# Tuning a minibinder against a bacterial methyltransferase-domain protein

The target is a bacterial methyltransferase small domain-containing protein, and its sequence may cover just one domain: MTDPFPLPRPPFGRRASRAALWSLLSQQERLMDSLLVIDDAWSASRALQPIERGSRLLWQGDWHNGRQVVAAIKRRLRPSATGFADYRRQRGRQVRAVNAVLVALTSQYDVELRRAPDVQQACREAYGPPTGDRLVPLQELLGVIGAHQLRRRGVEVPALGARIHPHYGVFAPTRSEYVELVANTPSRSERAFDIGTGTGVLAAVLARRGLRVTATDLDPRAVECARDNFRRLNLPADVLRTDLFPPGRADLIVCNPPWIPARPITPLDRAVYDEDSRMLTRFLDGARHHLEPGGEVWLILSDLAEHLGLRSRADLLAMVDRAGLIVAGRADIATRHRRSWDRGDALAAARGKEVTSLWRLAEVDRPPGS

The starting design is a helical minibinder of 77 residues: MSAEEELEELEKRVDSDESAEKILRDYTKILASLLPGLPAEDWFERMSERLRRRGKEEEAKGYLKYLIRYLRKILRR

Co-folded model of the target and the binder:
Amino acid sequence: MTDPFPLPRPPFGRRASRAALWSLLSQQERLMDSLLVIDDAWSASRALQPIERGSRLLWQGDWHNGRQVVAAIKRRLRPSATGFADYRRQRGRQVRAVNAVLVALTSQYDVELRRAPDVQQACREAYGPPTGDRLVPLQELLGVIGAHQLRRRGVEVPALGARIHPHYGVFAPTRSEYVELVANTPSRSERAFDIGTGTGVLAAVLARRGLRVTATDLDPRAVECARDNFRRLNLPADVLRTDLFPPGRADLIVCNPPWIPARPITPLDRAVYDEDSRMLTRFLDGARHHLEPGGEVWLILSDLAEHLGLRSRADLLAMVDRAGLIVAGRADIATRHRRSWDRGDALAAARGKEVTSLWRLAEVDRPPGS
Amino acid sequence: MSAEEELEELEKRVDSDESAEKILRDYTKILASLLPGLPAEDWFERMSERLRRRGKEEEAKGYLKYLIRYLRKILRR
């Protein structure tokens, strides 16, 4: 079974219909070979054996014990590869194994396990109105709960002097070095676009600096999140759902695209991974068409891809050149990673040397000269 | 006895020394009473073969207990 429970769709409160019972029978037959029911008697090591044979495990034990089993599976499968390709294979194996442990989530967003928390609001935020009973990975549900808590608490952003409240599925600015670059780089611009705005954090910084900002994102979750953060900050909201560029032109176009040119493994990986540098390429190729004369592009990237051997500095500069742009300047900031030479993270050495840059790009032959 | 009451008794029997196959057969009879068009013998044979292929009686019974509990929940709605 590749998805959670297929939902027989009776309206809430309706008695079971023959159609619902027939759907249940079909589901039972399909699940017989691959779904194993487990409980508090099961350790992570015992669980891994059927997982490796392709089984999915329905957890029926105590909530906290289920969390411990999933955490132990995650630790046992922690990537330790020194090369990025091997790291990604090991990460993929870890993700599949962790997600093989499922819990039942009712049509009222209840988890009927001992000591299970109230997850109703967290699930409404992540999934919308309930559509019926389903099985979900326990790890996914833990992420939904965590996202709810983070949304309530907010993330402190020193460069903004305020908190940003990320929504489920939208990349949180828990690392704010790149925000400082946007806050501190001089500009005379009055009109800005923030492309791929996410939580709206960069757009908020620009608006606080006095620019009139239009923020865009293709993801409706990000658009809603950015609008919510602008409202919380008492900033005028001009956030559009669109593929990259809004209509018109701006003096300043800002983009913080995903930094690593690799295929996403999980949905949240799209904030970090940009397969074949697709978004970066499309952004650069389109940017000059949306610049006012004399305008600038601010491209925020780290050199992590260079350290991993995935995209050279020369390749990046060639992309800029093909887009009809030149480098007018660059500002750098060292990335504040927790230092961990012993974490087993294949990225650790590269992250220890990671520098985040704001690249100031301008059109070739732009008038007037300043 | 209602189907829900029969399922309640069947659930208790899962924890007994009765075989998973016998539990499945009685579960199938209850399903047939709920779905008159069910090809019950054919369905039982397919499910029984799949239970045997899992290999472990304990695991088969764990799955049957889940099926029984879930059907009881549906019938109570």
């Amino acid at each position: 079974m590749t998805d959670p429970f297929p939902l027989p769709r009776p309206p809430f409160g309706r008695r079971a219909s023959r159609a619902a019972l027939w759907s249940l029978l079909s589901q039972q037959e399909r699940l017989m070979d691959s779904l194993l029911v487990i409980d508090d008697a099961w350790s992570a090591s015992r669980a891994l054996q059927p997982i490796e044979r392709g089984s999915r495990l329905l957890w029926q034990g105590d909530w906290h014990n289920g969390r411990q089993v999933v955490a132990a599976i995650k630790r046992r499968l922690r990537p330790s590869a020194t090369g990025f390709a091997d790291y990604r294979r090991q990460r993929g194996r870890q993700v599949r194994a962790v997600n093989a442990v499922l819990v039942a989530l009712t049509s009222q967003y209840d988890v009927e396990l001992r000591r299970a928390p109230d997850v109703q609001q967290a699930c409404r935020e992540a999934y919308g109105p309930p559509t019926g009973d389903r099985l979900v990975p326990l790890q996914e549900l833990l992420g939904v709960i965590g996202a709810h808590q983070l949304r309530r608490r907010g993330v402190e952003v020193p460069a903004l002097g305020a908190r940003i409240h990320p929504h489920y599925g939208v990349f949180a600015p828990t690392r704010s070095e790149y925000v400082e670059l946007v806050a501190n780089t001089p500009s005379r611009s009055e009109r800005a676009f923030d492309i791929g705005t996410g939580t709206g954090v960069l757009a908020a910084v620009l608006a606080r600096r006095g620019l009139r900002v239009t923020a865009t994102d293709l993801d409706p979750r990000a658009v809603e999140c950015a609008r919510d953060n602008f409202r919380r900050l008492n900033l005028p909201a001009d956030v559009l759902r669109t593929d990259l560029f809004p209509p018109g032109r701006a003096d300043l176009i800002v983009c913080n695209p995903p930094w690593i040119p690799a295929r996403p493994i999980t949905p949240l990986d799209r904030a970090v991974y940009d397969e074949d540098s697709r978004m970066l390429t499309r952004f650069l190729d389109g940017a000059r068409h949306h610049l006012e004369p004399g305008g600038e592009v601010w491209l925020i990237l780290s050199d992590l891809a260079e350290h991993l051997g995935l995209r050279s500095r020369a390749d990046l500069l060639a992309m800029v050149d093909r887009a009809g742009l030149i480098v007018a300047g660059r500002a750098d900031i060292a990335t504040r990673h927790r230092r961990s030479w012993d974490r087993g993270d294949a990225l650790a050495a590269a992250r220890g040397k990671e520098v985040t840059s704001l690249w100031r790009l301008a059109e070739v032959d732009r008038p007037p000269g300043s | 006895m209602s189907a829900e009451e029969e399922l309640e008794e069947l659930e208790k029997r899962v924890d007994s020394d009765e075989s998973a196959e016998k539990i499945l057969r009685d579960y199938t009879k209850i399903l047939a009473s709920l779905l008159p068009g069910l090809p019950a013998e054919d369905w039982f044979e397919r499910m029984s073969e799949r239970l045997r292929r899992r290999g472990k009686e304990e695991e088969a019974k764990g799955y049957l207990k889940y099926l029984i509990r879930y059907l009881r929940k549906i019938l109570r709605r």

The site centres on a helical stretch of the target, where hydrophobic L21, L24, L25 and M32 lie beside polar Q28 and acidic E29 and D33. Nearby strands supply L35, L36, V37 and L58, and loops add the acidic E112 and D133. The binder meets this surface with its second, third and fourth helices and adjoining loops.

All structures and changes in binding described here come from computation, not experiment. Each mutant is built on, and compared with, the current lead, meaning the best design so far. Mutations always refer to the binder.

## 1. Y63->I

Y63->I ranks higher than the starting design. In the binder's fourth helix, tyrosine lies against target M32 and hydrogen-bonds to the backbone of target Q28. Isoleucine gives up that bond, keeps M32 and also reaches target L35. Elsewhere, binder R77 comes to rest on target P10.

A compact, branched hydrocarbon seems to suit this nonpolar patch well enough to outweigh the lost hydrogen bond. The mutant becomes the current lead.

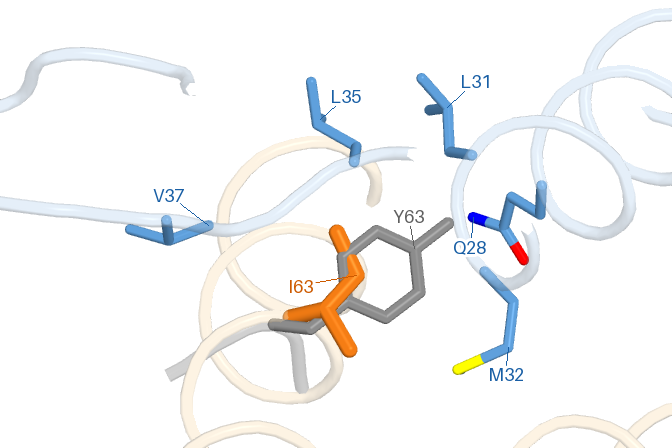
Y63->I beside target Q28, M32 and L35, with the old side chain in gray, the new one in orange and target residues in blue. In every panel, a dashed line is a polar contact in that particular model; the description keeps to bonds found in a majority of the models.

## 2. Y27->F, R46->F and R50->Y

Together, Y27->F, R46->F and R50->Y rank far lower than the current lead. In the lead, Y27 of the binder's second helix hydrogen-bonds to target Q28. In the third helix, R46 forms a salt bridge with target E29, and R50 pairs with both E29 and D33.

The mutant cannot be placed reliably on the target, so its contacts are unknown. Removing a hydroxyl and the positive charges facing an acidic patch is a plausible cause, though the blame cannot be divided among the mutations.

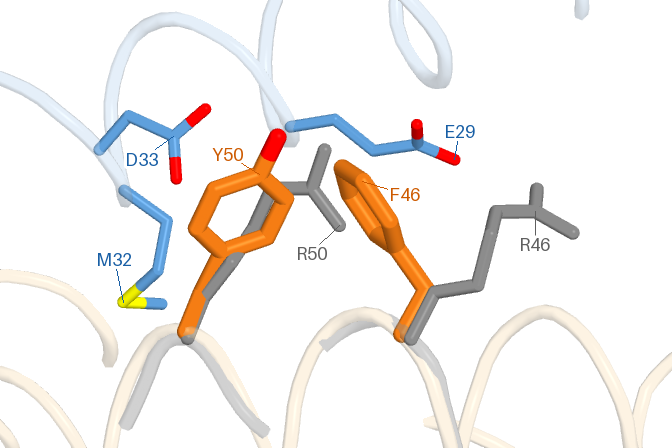
R50->Y and R46->F, overlaid on the earlier design's pose, near target E29, M32 and D33.

## 3. L35->Y

With L35->Y, the design ranks higher. This binder residue sits in the loop after the second helix, where leucine touches target R18, L21, W22 and L25. Tyrosine keeps L21 and otherwise turns to target P11 and A16.

The surrounding contacts shift too. Binder L38 moves from target W22 to L25, W43 gains target E29, and L71 gains target P10. Binder L31 and L51 lose their packing on target L25 and M32, respectively. Aromatic rings often stack well against proline, so engaging the target's proline-rich loop may explain the gain. Y35 is carried forward.

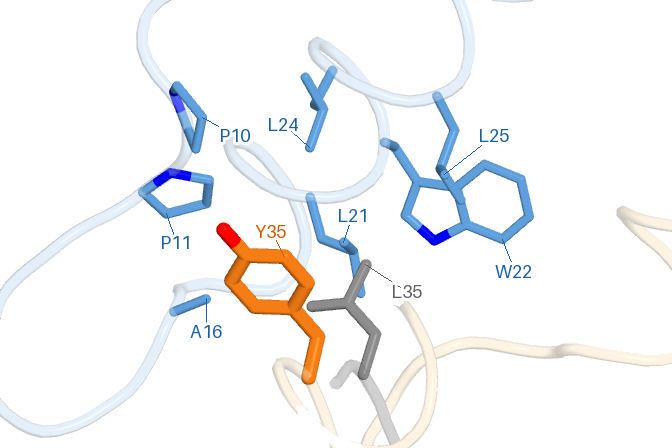
L35->Y among target P11, A16, L21, W22 and L25.

## 4. R50->S

R50->S lowers the ranking. The binder's arginine stretches across target E29, M32 and D33, forming salt bridges with both acids. Serine still touches M32 and hydrogen-bonds to D33, but it has no charge and no longer reaches E29.

Binder W43 picks up a contact with target Q28, apparently too little to compensate. The position seems to benefit from length and positive charge, and the current lead keeps R50.

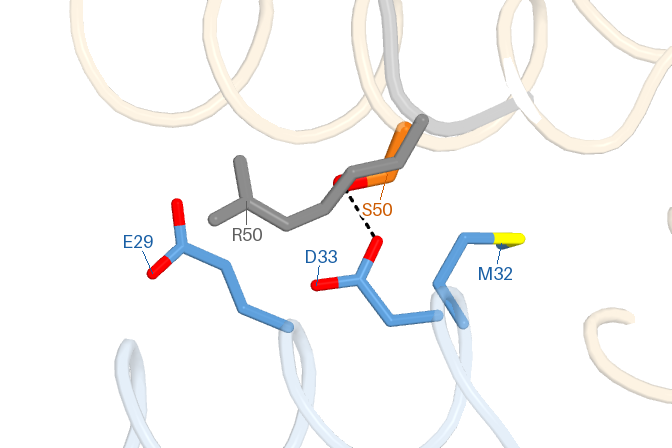
R50->S facing target E29, M32 and D33.

## 5. Y66->R

The Y66->R mutant ranks far lower, and no dependable bound arrangement emerges for it. In the current lead, this tyrosine in the binder's fourth helix rests on target L58, part of a largely hydrophobic strand surface. Arginine replaces a flat ring with a flexible, charged chain that is probably costly to bury there. Y66 stays.

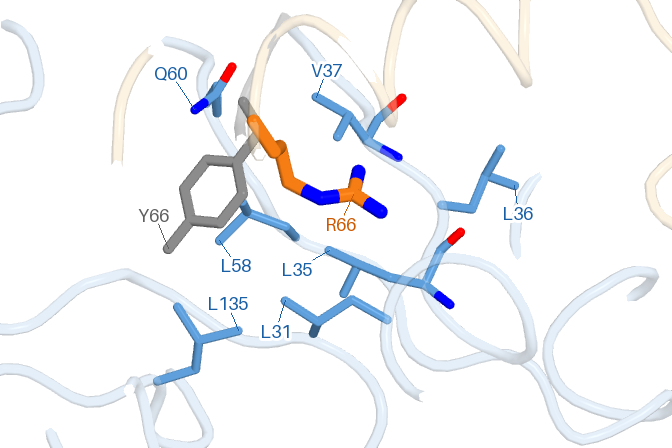
Y66->R, overlaid on the earlier design's pose, near target V37, L58 and Q60.

## 6. R50->E, L64->W and K73->D

Combining R50->E, L64->W and K73->D sends the design far down the ranking. In the current lead, binder R50 pairs with target E29 and D33, L64 touches target M32, and K73 forms a salt bridge with target E112.

The mutant's position on the target is too uncertain to read contacts from. The charge reversals would set acids against acids, and tryptophan could crowd M32. Any of these might contribute, and none is kept.

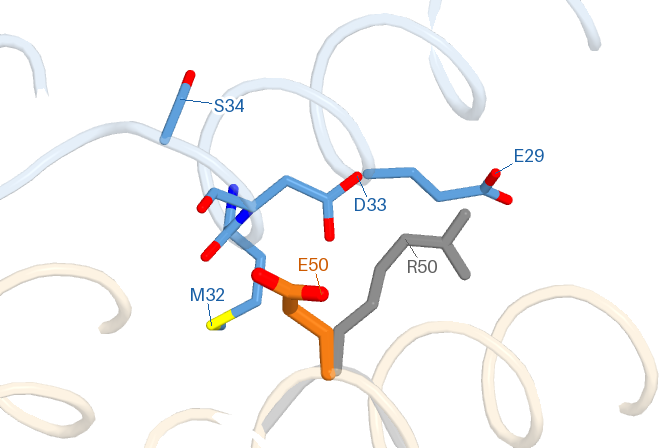
R50->E, overlaid on the earlier design's pose, beside target E29, M32 and D33.

## 7. W43->F, E45->Q and L51->I

The mutant carrying W43->F, E45->Q and L51->I ranks higher. All three lie in the binder's third helix. Tryptophan 43 sits against target L25 and E29 and hydrogen-bonds to E29. Phenylalanine loses that bond but spans L25, Q28 and E29. At position 51, leucine only grazes target M32, whereas isoleucine settles against it. Position 45 makes no lasting contact with the target in either form.

Elsewhere, the backbone of binder S33 gains a hydrogen bond to target R14, and R50 gains one to the backbone of target E29. Binder Y35 reaches target L24, while M47 leaves target Q28. A closer fit along the target helix may be responsible, but no single mutation can be credited. All three enter the current lead.

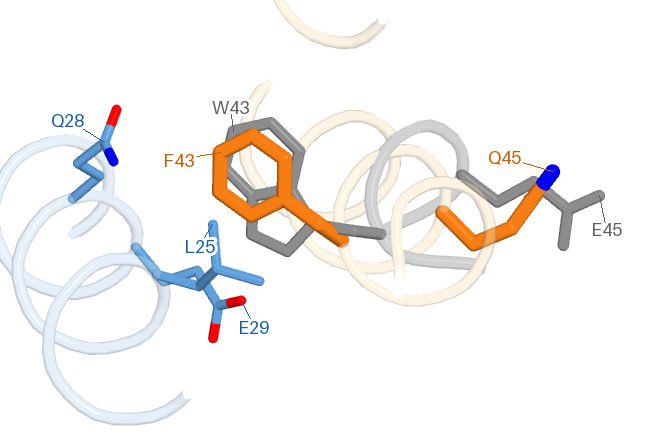
W43->F and E45->Q, shown with target L25, Q28 and E29.

## 8. Y27->L, I63->E and Y70->I

Y27->L, I63->E and Y70->I jointly rank far lower, leaving the current lead unchanged. In the lead, binder Y27 bonds to target Q28, and I63 covers target M32 and L35. Y70, in the fourth helix, lies against target L7, P8 and D133 and hydrogen-bonds to D133 and the P8 backbone.

The prediction settles on no trustworthy complex. Leucine and isoleucine cannot make the tyrosines' side-chain hydrogen bonds, and glutamate brings charge to a nonpolar patch. This mutant alone cannot show which matters most.

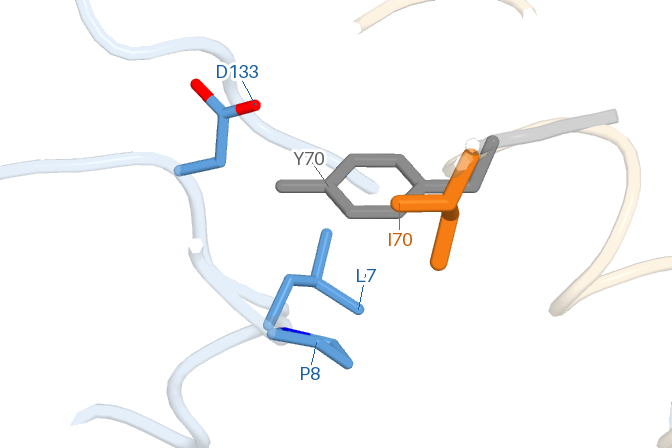
Y70->I, overlaid on the earlier design's pose, near target L7, P8 and D133.

## 9. Y27->N

On its own, Y27->N ranks far below the current lead. The binder's tyrosine both leans on target Q28 and hydrogen-bonds to it, while the asparagine mutant has no reliable placement.

Asparagine can form hydrogen bonds, but it is much shorter and lacks the ring, so polarity alone appears insufficient. Tyrosine's combination of reach, packing surface and hydroxyl may be what counts. That would fit the earlier phenylalanine and leucine mutants, although both carried other mutations. Y27 is retained.

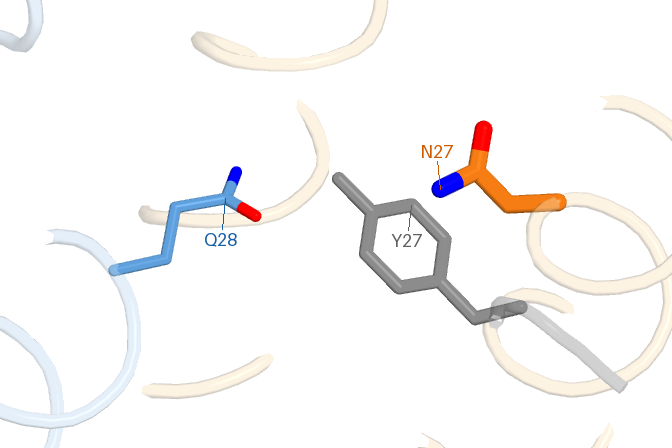
Y27->N next to target Q28.

## 10. I63->E

I63->E by itself also ranks far lower and is dropped. The binder's isoleucine sits against target M32 and L35, and with glutamate the complex can no longer be modelled with confidence. The likely reason is that a carboxylate must shed water to enter this patch and gets no charged partner in return.

This mutation would be enough to account for the fall of mutant 8, which therefore says little about Y27->L or Y70->I.

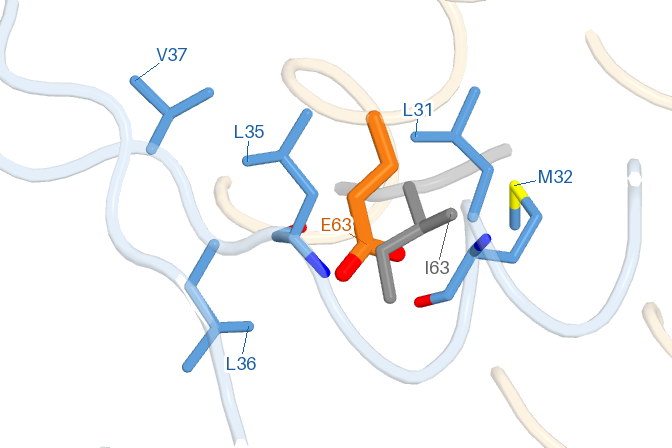
I63->E among target L31, M32, L35 and V37.

## 11. P36->L

P36->L leaves the ranking about level. In the binder's loop, proline touches target R14. Leucine replaces that contact with a backbone-to-backbone hydrogen bond to the same residue. Unlike proline, it has a backbone NH to offer, but the exchange seems roughly even. The current lead keeps P36.

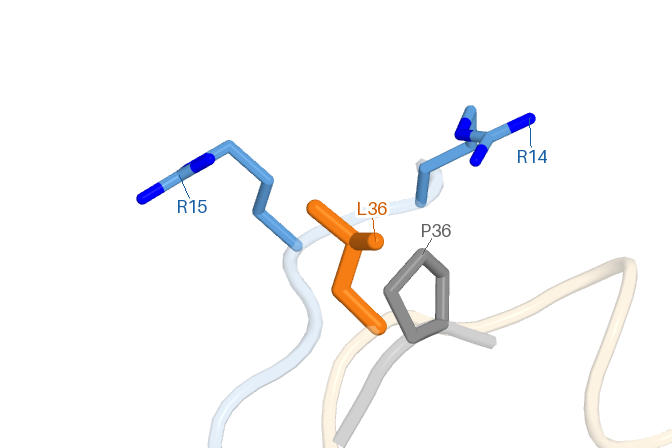
P36->L beside target R14 and R15.

## 12. I63->A

The design ranks lower with I63->A. Alanine still touches target M32 but falls short of target L35, which isoleucine reaches.

The effects spread across the interface. Binder M47, L67 and I74 gain contacts with target Q28, L31 and R9, respectively. However, binder Y35 and Y70 lose their hydrogen bonds to the backbones of target P11 and P8, and Y66 leaves target Q60. An underfilled patch may let the binder shift, so I63 remains.

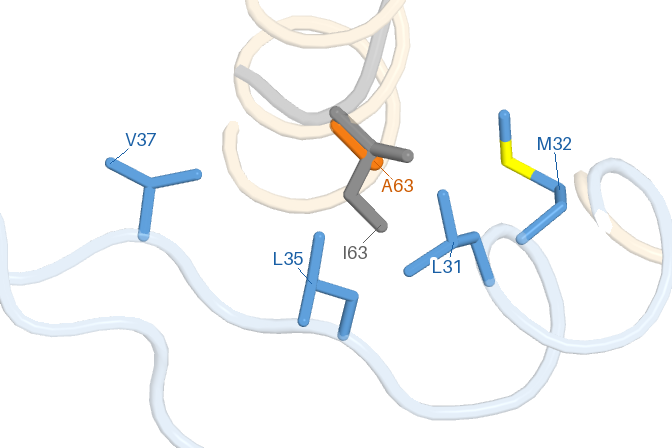
I63->A near target L31, M32 and L35.

## 13. L34->V, R46->F and R50->E

A far lower ranking follows from L34->V, R46->F and R50->E. In the current lead, L34 at the end of the binder's second helix only brushes target R14. R46 forms a salt bridge with target E29, while R50 bonds to the E29 backbone and pairs with target D33.

No credible binding arrangement is found. Losing both arginines and adding an acid beside the target's acids is the likeliest explanation, though the mutations are not separated here. The lead stands.

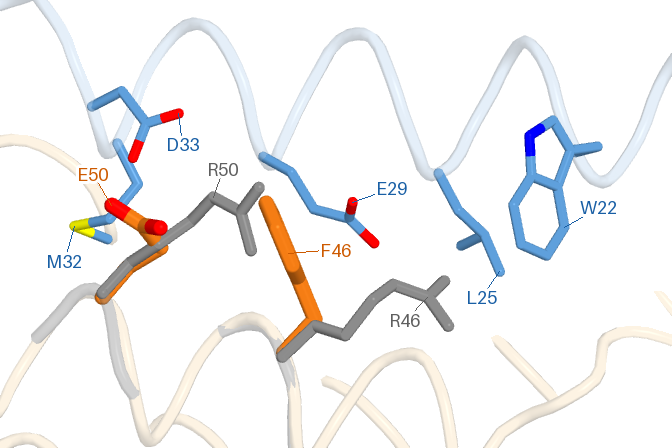
R50->E and R46->F, overlaid on the earlier design's pose, facing target E29, M32 and D33.

## 14. I63->M

I63->M ranks lower than the current lead. Methionine keeps isoleucine's contacts with target M32 and L35 and adds target L31, while binder Y66 gains target V37. Meanwhile, binder Y27 stops packing against target Q28, and hydrogen bonds are lost between binder S33 and target R14 and between binder Y70 and the target P8 backbone.

The local contacts alone do not explain the drop. Perhaps the longer, more flexible chain nudges the binder out of register. Since tyrosine, alanine and glutamate also trail isoleucine, shape appears to matter alongside hydrophobicity. I63 is kept.

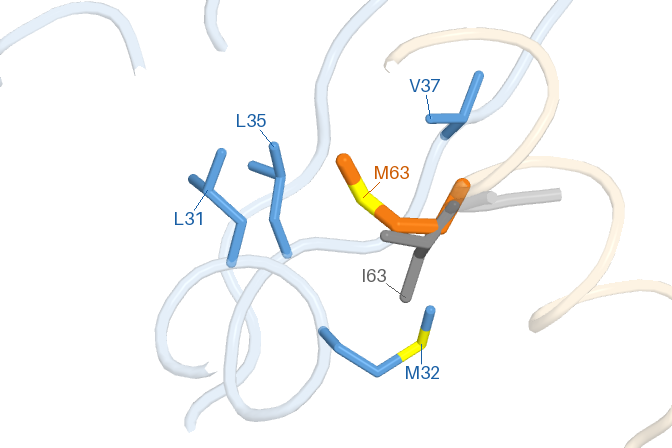
I63->M against target L31, M32 and L35.

## 15. R50->Q, R54->K and E59->G

R50->Q, R54->K and E59->G put the design far lower in the ranking. At binder position 50, glutamine touches and hydrogen-bonds to target D33, but loses arginine's salt bridge and its contacts with target E29 and M32. Further along the third helix, R54 bonds to the backbones of target M32 and L35, whereas lysine bonds to the D33 backbone instead. In the fourth helix, glycine gives up E59's contact with target L36 and may also loosen the helix.

Binder P39 gains target W22, and I63 gains target L36 and V37. Binder S33 and P36 lose their hold on target R14, and R46 stops packing on target E29. The modest-looking substitutions seem to unpick a polar network, though their separate shares are unknown. None is adopted.

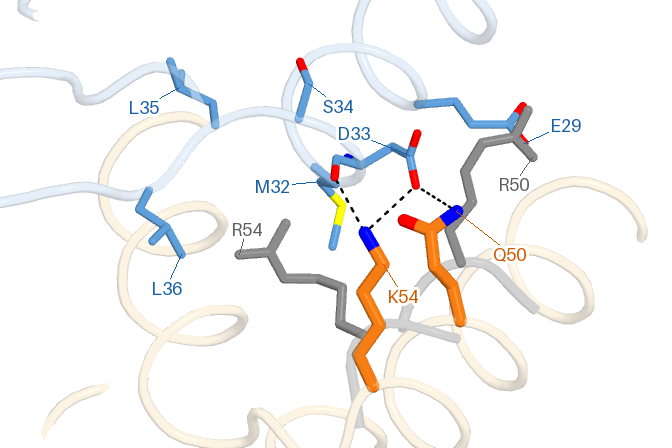
R50->Q and R54->K along target E29, M32, D33 and L35.

## The resulting design

The best design overall is mutant 7, which carries L35->Y, W43->F, E45->Q, L51->I and Y63->I. It ranks far higher than the starting design, and its interface is predicted with confidence.

Its sequence is: MSAEEELEELEKRVDSDESAEKILRDYTKILASLYPGLPAEDFFQRMSERIRRRGKEEEAKGILKYLIRYLRKILRR

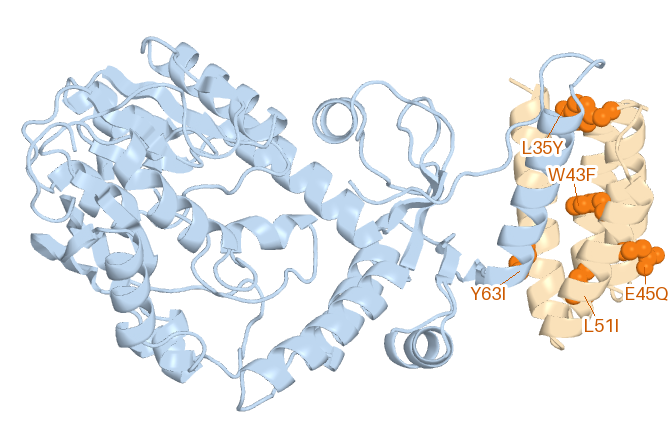
The whole final complex, with the target in pale blue, the binder in pale orange and side chains that differ from the start as orange spheres.

## What this target wants from a binder

The predictions favor well-fitted hydrophobic side chains around target M32 and L35. Isoleucine is the best residue tried at binder position 63, with M47, I51 and L64 also surrounding M32. Binder F43 covers target L25, Q28 and E29, although it and I51 were only tested as part of a group.

Tyrosine is favored at binder position 27 against target Q28, at 35 against target P11 and L21, and at 66 against target L58. Binder Y70 links target P8 and D133 in the model, but was never changed alone.

The target's acids appear to call for positive partners. The clearest case is binder R50 across target E29 and D33. Binder R46 with target E29, K73 with target E112 and R77 with target D133 follow the same pattern, and binder R54 holds the target backbone nearby, though their individual value is unresolved.

The predictions argue against glutamate at binder position 63, arginine at 66, asparagine at 27, and giving up the arginine at 50. They also caution against choosing a side chain just because it touches more of the target, since a local gain can come with losses elsewhere in the interface.